Tuning a minibinder against FlbT

The target was the flagellar biosynthesis repressor FlbT from Novispirillaceae, or possibly one domain of it: MPVFIVLDGEGRVVMALKVQIKPGQKLVINGAVLENASARVVSLLVHNQVSILRQQDILTQDEAITPATRVYYALQCVYLFPEDRSRHLILFKDFLTSFTDAVPSSREIAEEIFALVGDEDYFKALKVARRLITHEGDILRHVEQRLAEELQHSDPAG

The starting design was an 81-residue minibinder: MIPKSETIELLFAIIAHNLKNGRFVNNPELARWVERAFLMAFFLLDDDDDDDDELSEEERRPYRPTFRRLMSIFRRQMRRR

Structure prediction before any mutation:
């Protein structure tokens, strides 16, 4: 992420984050959803500390239909909503501990997520939480494949 | 190697969450996903022709009451649609 030095309205030196948004793409800043409605790439400078997610990193509530996606969504809210962070942390910790209790094979991934959250590095914690979603998907895909094979052996021969 | 008990626990969590919130009532794709989750759980709890991957009856038995309870809730919710 490129960082620029700028001055605020009181003349102090401030670090700024440069963000580029392609036409039609969305950006979330502190929970507000912005969309580039123009036909051109838009560049924004963010002058303050903010929580920011690009479109490819955003998970909607309707998409959080599995335990791992619920962990991700709760953690996303921890990151995006600092004024309500303590409530979102309670939900996140509950969901992650429930997931690791049900799926002990995920323990190492979960420990990494907890460590990053403890360091208040929520953005990196979200990146690791994608691995939790991948791990869950692998489990589900494996049983789906076995079920498909069982049904195929039962049906085509008869 | 992922134990089949973890897969069953995961499937039950998927089902329970989606039943509790009723989100599938107006979302046919989600309802089909929940039905698929039930089918996968049933597959793992029923007899299996692969001995290496088979859960023992002792391991399966504690899960059957939960499966029946979840299915009963699902059928009641589907009747209200």
């Amino acid at each position: 992420m490129p960082v620029f030095i700028v001055l605020d309205g009181e003349g102090r030196v401030v670090m700024a984050l440069k963000v580029q948004i392609k036409p039609g793409q969305k950006l979330v800043i502190n929970g507000a959803v912005l969309e580039n409605a123009s036909a051109r790439v838009v560049s924004l400078l963010v002058h303050n500390q903010v929580s920011i997610l690009r479109q490819q990193d955003i998970l909607t509530q309707d998409e959080a239909i599995t335990p791992a996606t619920r962990v991700y969504y709760a953690l996303q809210c921890v990151y995006l909503f600092p004024e309500d962070r303590s409530r979102h942390l309670i939900l996140f910790k509950d969901f992650l501990t429930s997931f690791t209790d049900a799926v002990p094979s995920s323990r190492e991934i979960a420990e990494e997520i907890f460590a990053l959250v403890g360091d208040e590095d929520y953005f990196k914690a979200l990146k690791v939480a994608r691995r939790l979603i991948t791990h869950e998907g692998d489990i589900l895909r494996h049983v789906e494949q076995r079920l498909a094979e069982e049904l195929q052996h039962s049906d085509p021969a008869g | 190697m992922i134990p089949k008990s973890e897969t069953i626990e995961l499937l039950f969590a998927i089902i329970a969450h989606n039943l509790k919130n009723g989100r599938f009532v107006n979302n046919p794709e989600l309802a089909r996903w929940v039905e698929r989750a039930f089918l996968m759980a049933f597959f793992l709890l029923d007899d299996d022709d692969d001995d290496d991957d088979e859960l023992s009856e002792e391991e399966r038995r504690p899960y059957r009451p939960t499966f029946r309870r979840l299915m009963s809730i699902f059928r009641r919710q589907m009747r209200r649609r």

The site spanned three stretches of FlbT: Gln61 to Arg70, Phe99 to Ser105, and a helical run from His135 to Glu150. Hydrophobic residues such as Ile65, Pro67, Ile139, Leu140 and Val143 lay among charged ones, including Arg70, Glu144 and Arg146. The binder met this surface mainly with its first two helices. All structures and binding outcomes here were computed, and none was measured in an experiment.

1. Taken alone, leucine in place of Ile14 was predicted to make binding far weaker than in the starting design. In the binder's first helix, Ile14 had nestled against the target's Thr66, Pro67 and Leu140, whereas the variant could not be placed on the target with confidence. Leucine matches isoleucine in size but branches one carbon farther out, so shape appeared to matter here.

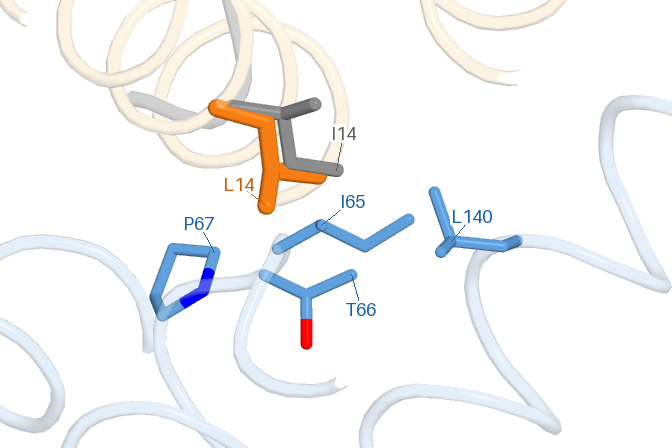
Leucine (orange) in place of Ile14 (gray), overlaid on the earlier pose, with target residues Ile65, Thr66, Pro67 and Leu140 in blue. Dashes in these pictures mark polar contacts in a single prediction; some don't hold up in repeat predictions, and the text doesn't count them.

2. With lysine in place of Leu44, predicted binding was severely impaired. Leu44, in the binder's second helix, had rested on the target's Val143, and no reliable binding arrangement emerged for the variant. Trading a hydrophobic contact for a charge was a plausible cause. The starting design remained the current lead.

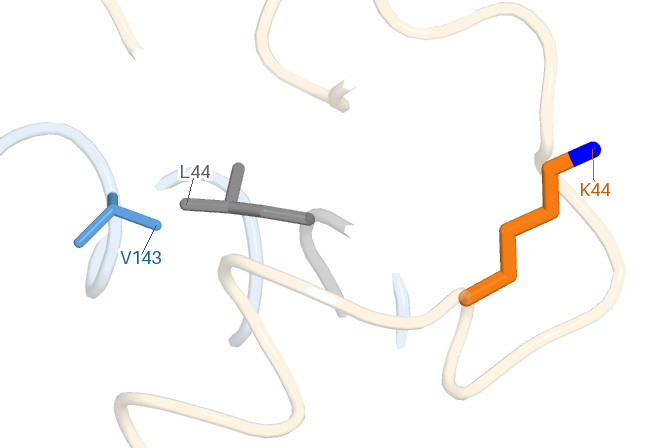
Lysine in place of Leu44, overlaid on the earlier pose beside the target's Val143.

3. Phenylalanine in place of Glu6 left the design a far weaker binder in the prediction. From the first helix, Glu6 had lain against the target's Val103, Pro104 and Ser105, hydrogen bonding to both the backbone and the side chain of that serine. A phenyl ring can make neither bond, which may be why this variant found no convincing fit.

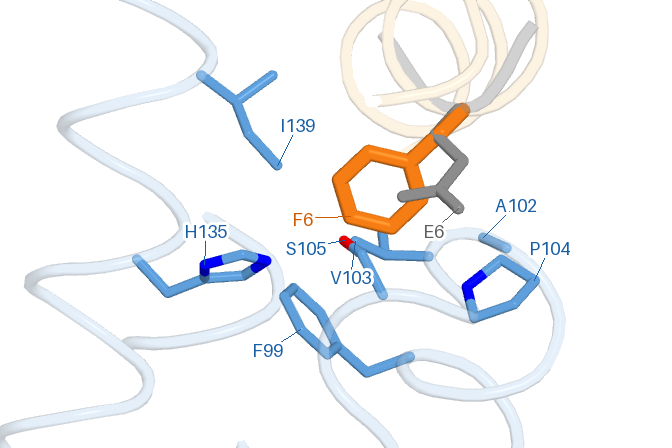
Phenylalanine in place of Glu6, overlaid on the earlier pose near the target's Val103, Pro104 and Ser105.

4. Given arginine in place of Glu9 and alanine in place of Glu54, the binder was expected to bind better. In the first helix, Arg9 kept the old contact with the target's Ala102 and added a hydrogen bond to its backbone. Loop position 54 had no lasting target contact before or after, although the binder's Asp49 gained a salt bridge to the target's Arg146. Either new interaction could have helped, so neither mutation earned sole credit. Both passed into the current lead.

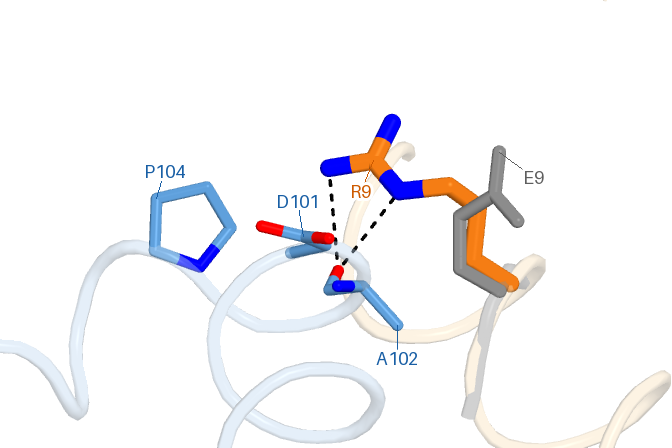
Arginine in place of Glu9, with the target's Asp101, Ala102 and Pro104.

5. The variant with tryptophan in place of Glu6 and leucine in place of Arg9 bound far worse, according to the prediction, and its position on the target was uncertain. Both mutations put hydrophobic groups where side chains had been hydrogen bonding, to the target's Ser105 and Ala102 respectively. Those losses were a likely cause, though their shares could not be separated.

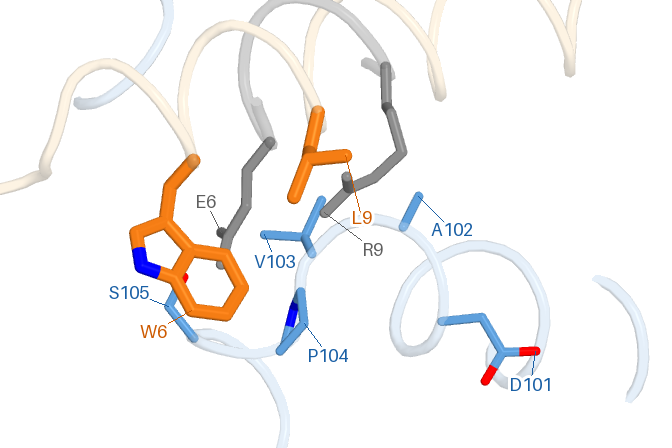
Tryptophan in place of Glu6 and leucine in place of Arg9, with target residues Asp101 to Ser105.

6. On its own, glutamine in place of Thr7 gave tighter predicted binding than the current lead, and it was carried forward. Old and new side chains both reached from the first helix to the target's Ile139 and Val143, so the contacts did not explain the gain. The longer glutamine may have covered that pair more snugly while leaving its amide exposed to water.

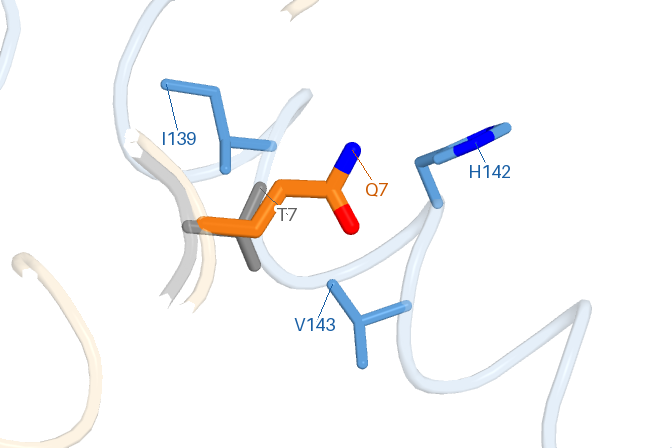
Glutamine in place of Thr7, with the target's Ile139, His142 and Val143.

7. With valine in place of Glu6, histidine in place of Asn18 and methionine in place of Leu30, modelled binding was badly impaired, and no dependable complex emerged. Asn18 in the first helix had hydrogen bonded to the backbone of the target's Ile65, while Leu30 in the second had leaned on the same residue. Losing Glu6's hydrogen bonds was again a reasonable suspect, but the other mutations could have contributed.

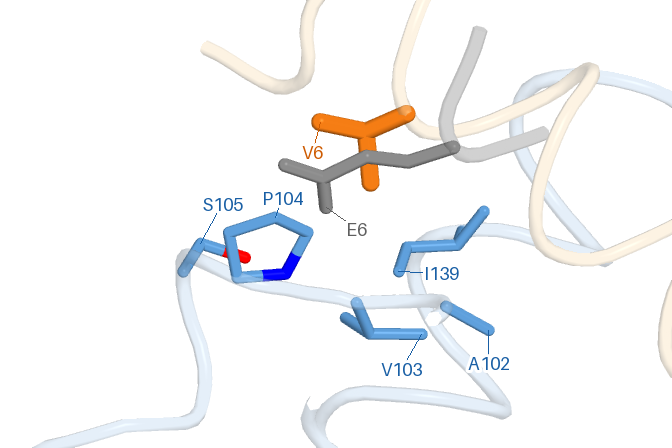
Valine in place of Glu6, with target residues Ala102 to Ser105 and Ile139.

8. Tyrosine in place of Ile14, aspartate in place of Arg36 and tryptophan in place of Leu44 made for a much weaker predicted binder, with no well-defined placement. Two hydrophobic contacts received bulky rings, and the second helix's Arg36, which had formed a salt bridge with the target's Glu144, had its charge reversed. Crowding and repulsion were both possible explanations.

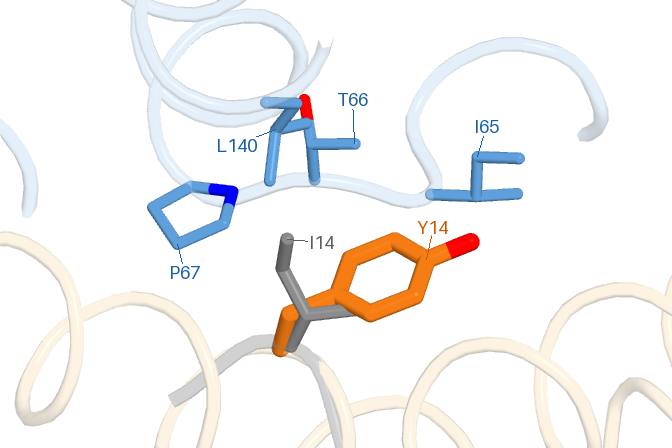
Tyrosine in place of Ile14, overlaid on the earlier pose near the target's Thr66, Pro67 and Leu140.

9. Given threonine in place of Ile14, the binder was expected to bind far worse. Thr14 still touched the target's Thr66 but no longer reached Pro67 or Leu140. Threonine branches like isoleucine but is shorter and polar, which suggested that this position needed hydrophobic reach as well as shape.

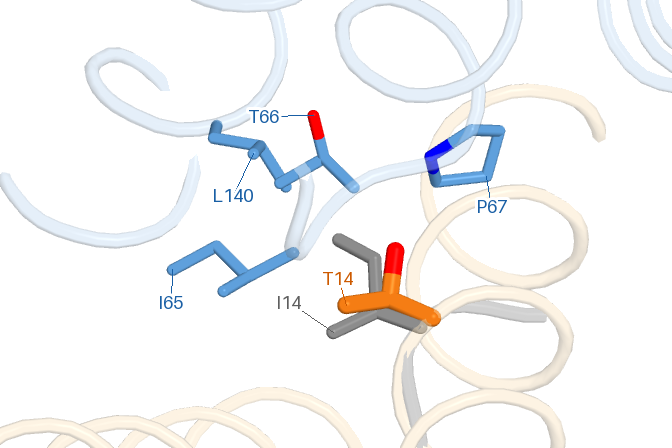
Threonine in place of Ile14, with the target's Ile65, Thr66, Pro67 and Leu140.

10. The variant with tyrosine in place of His17, phenylalanine in place of Trp33 and glutamate in place of Phe42 bound better, by prediction, and became the current lead. In the first helix, Tyr17 gave up histidine's hydrogen bond to the target's Arg70 but stayed against that residue and also reached Ile65. In the second, Phe33 met the target's Ile65 and Thr66 as tryptophan had, and position 42 made no consistent contact either way. Fuller coverage of Ile65 may have helped, but no mutation was tested separately.

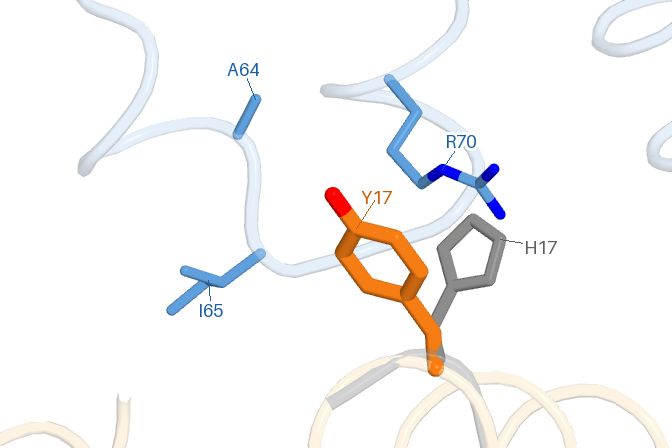
Tyrosine in place of His17, with the target's Ala64, Ile65 and Arg70.

11. By itself, phenylalanine in place of Tyr17 gave predicted binding about as tight as the current lead's. Both rings lay against the target's Ile65 and Arg70, implying that the hydroxyl added little. The lead kept its tyrosine.

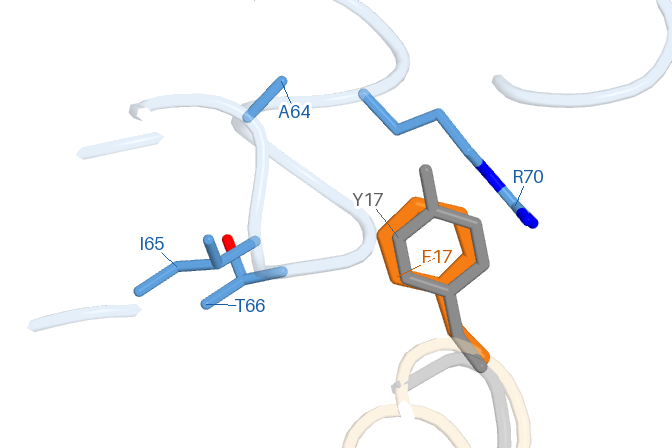
Phenylalanine in place of Tyr17, with the target's Ala64, Ile65, Thr66 and Arg70.

12. With proline in place of Leu30 and glutamate in place of Asp49, computed binding was impaired. Position 30 lost the target's Ile65, and loop position 49 lost what was by then a faint contact with its Arg146. The binder's Ile14 and Arg23 also parted from the target's Thr66 and Gln61 respectively, although its Leu10 gained the target's Val103. Proline tends to disrupt helices, which could account for these wider shifts, but its effect was not isolated.

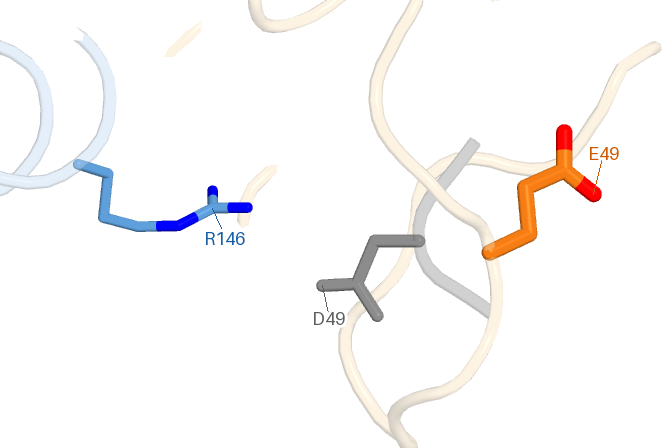
Glutamate in place of Asp49, with the target's Arg146.

13. Isoleucine in place of Arg9 and tryptophan in place of Ile14 left a far weaker predicted binder that could not be reliably positioned. Isoleucine's side chain could not hydrogen bond to the target's Ala102, and tryptophan was probably too large for the space by its Thr66, Pro67 and Leu140. Either or both could have been responsible.

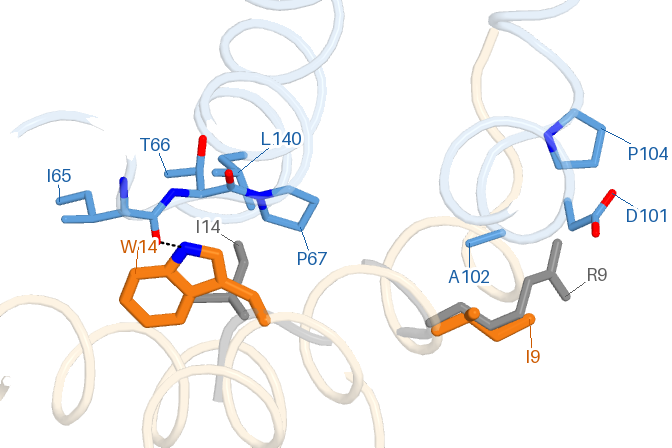
Tryptophan in place of Ile14 and isoleucine in place of Arg9, with the target's Thr66, Pro67, Ala102 and Leu140.

14. Given aspartate in place of Gln7 and tyrosines in place of Arg23 and Leu39, the binder was expected to bind much worse. Asp7 still met the target's Ile139 and Val143. Loop residue Tyr23 only grazed the target's Gln61, where arginine had packed, and position 39 in the second helix lost a marginal contact with its Leu147. Binder Leu10 again picked up target Val103. A short, charged side chain against two hydrophobic residues may have been costly, though the tyrosines could not be ruled out.

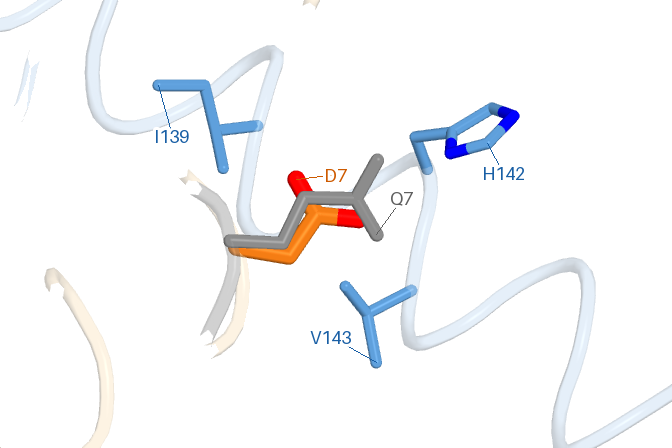
Aspartate in place of Gln7, with the target's Ile139, His142 and Val143.

15. The variant with lysine in place of Arg9, glutamate in place of Ala13 and arginine in place of Met40 bound far worse in the prediction. Lys9 touched the target's Ala102 without the hydrogen bond. Farther along the first helix, Glu13 brushed the target's Pro67, as alanine had, plus Arg70 and Ala102. In the second helix, Arg40 stayed on the target's Val143 and turned methionine's contact with Glu144 into a salt bridge. Binder Leu10 also gained target Val103, and binder Arg23 hydrogen bonded to the backbone of target Gln61. The lost bond and the cost of burying charges may have outweighed these additions.

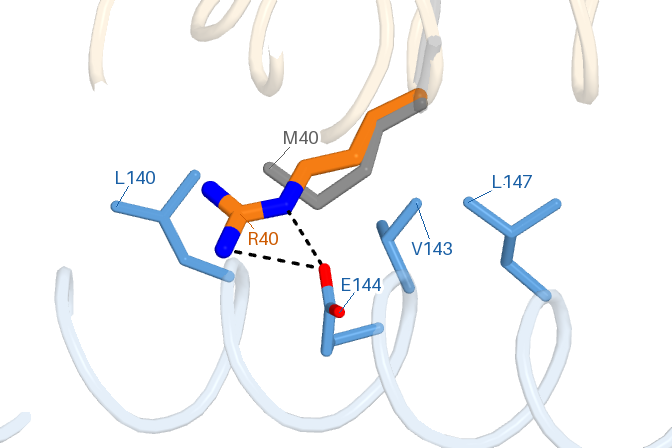
Arginine in place of Met40, with the target's Leu140, Val143, Glu144 and Leu147.

16. Taken together, lysine in place of Arg23 and isoleucine in place of Leu39 gave predicted binding about level with the current lead. Lys23 exchanged packing against the target's Gln61 for a salt bridge with its Asp62, while Ile39 skimmed its Leu147 just as leucine had. Both positions seemed to tolerate similar side chains, and neither mutation was kept.

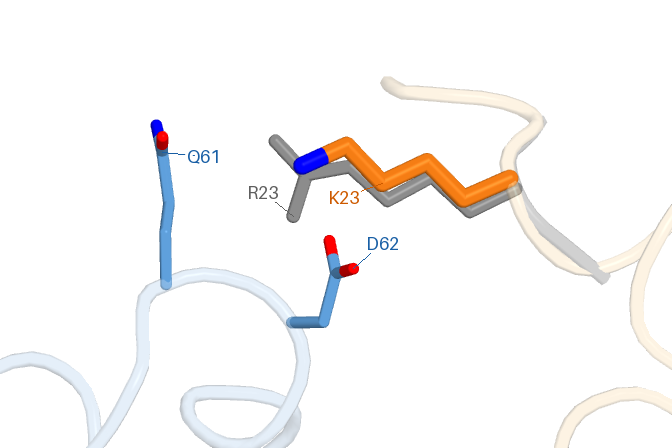
Lysine in place of Arg23, with the target's Gln61 and Asp62.

17. With glutamate in place of Leu10, tryptophan in place of Phe33 and glutamine in place of Arg36, predicted binding was greatly impaired, and the modelled placement was unreliable. From the first helix, Leu10 had sat among the target's Pro67, Glu136, Ile139 and Leu140, an unwelcoming setting for a negative charge. Gln36 could not form the salt bridge to the target's Glu144. Since earlier leads had accommodated Trp33 against the target's Ile65, the other two mutations were the likelier causes.

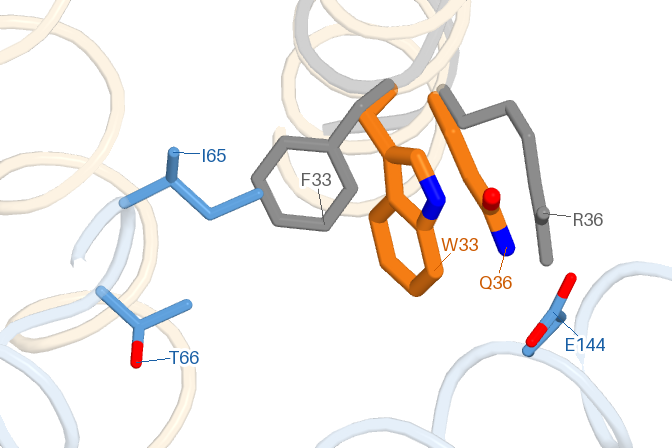
Tryptophan in place of Phe33 and glutamine in place of Arg36, overlaid on the earlier pose near the target's Ile65, Thr66 and Glu144.

The best design overall was variant 10, which differed from the start by carrying Gln7, Arg9, Tyr17, Phe33, Glu42 and Ala54. It was predicted to bind far better than the starting design, with a confidently modelled interface.

Its sequence was: MIPKSEQIRLLFAIIAYNLKNGRFVNNPELARFVERAFLMAEFLLDDDDDDDDALSEEERRPYRPTFRRLMSIFRRQMRRR

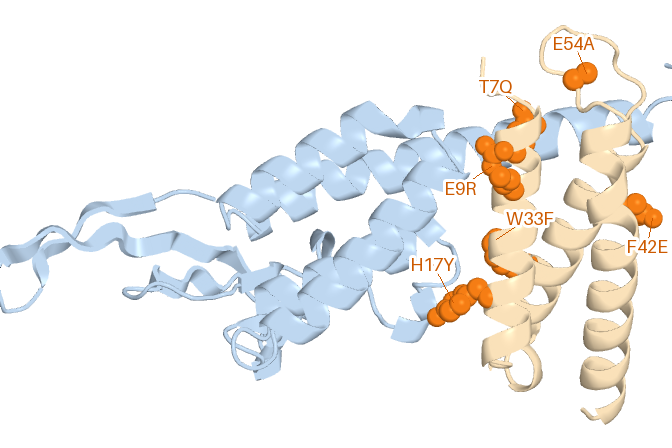
The final complex, with the target in pale blue, the binder in pale orange and side chains that differ from the start as orange spheres.

Against FlbT, the predictions favored a closely fitted hydrophobic center. Binder Leu10, Leu11 and Ile14 together covered the target's Pro67, Ile139 and Leu140, while binder Met40, Phe43 and Leu44 covered its Val143 and Leu147. The evidence was clearest for isoleucine at position 14, where even leucine fell far short. Around the target's Ile65, the favored design used Leu30, Phe33 and an aromatic ring at position 17, where tyrosine and phenylalanine served about equally.

Among polar residues, the predictions favored glutamate at binder position 6, hydrogen bonded to the target's Ser105, and glutamine over threonine at position 7. Arginines at positions 9 and 36, paired with the target's Ala102 backbone and Glu144, also looked useful, though they were only ever changed alongside other residues. The predictions argued against hydrophobic replacements for Glu6, reshaping Ile14 and putting lysine at position 44. Less directly, they also discouraged proline at position 30 and charges at positions 7, 10 and 40, where the binder met hydrophobic parts of the target.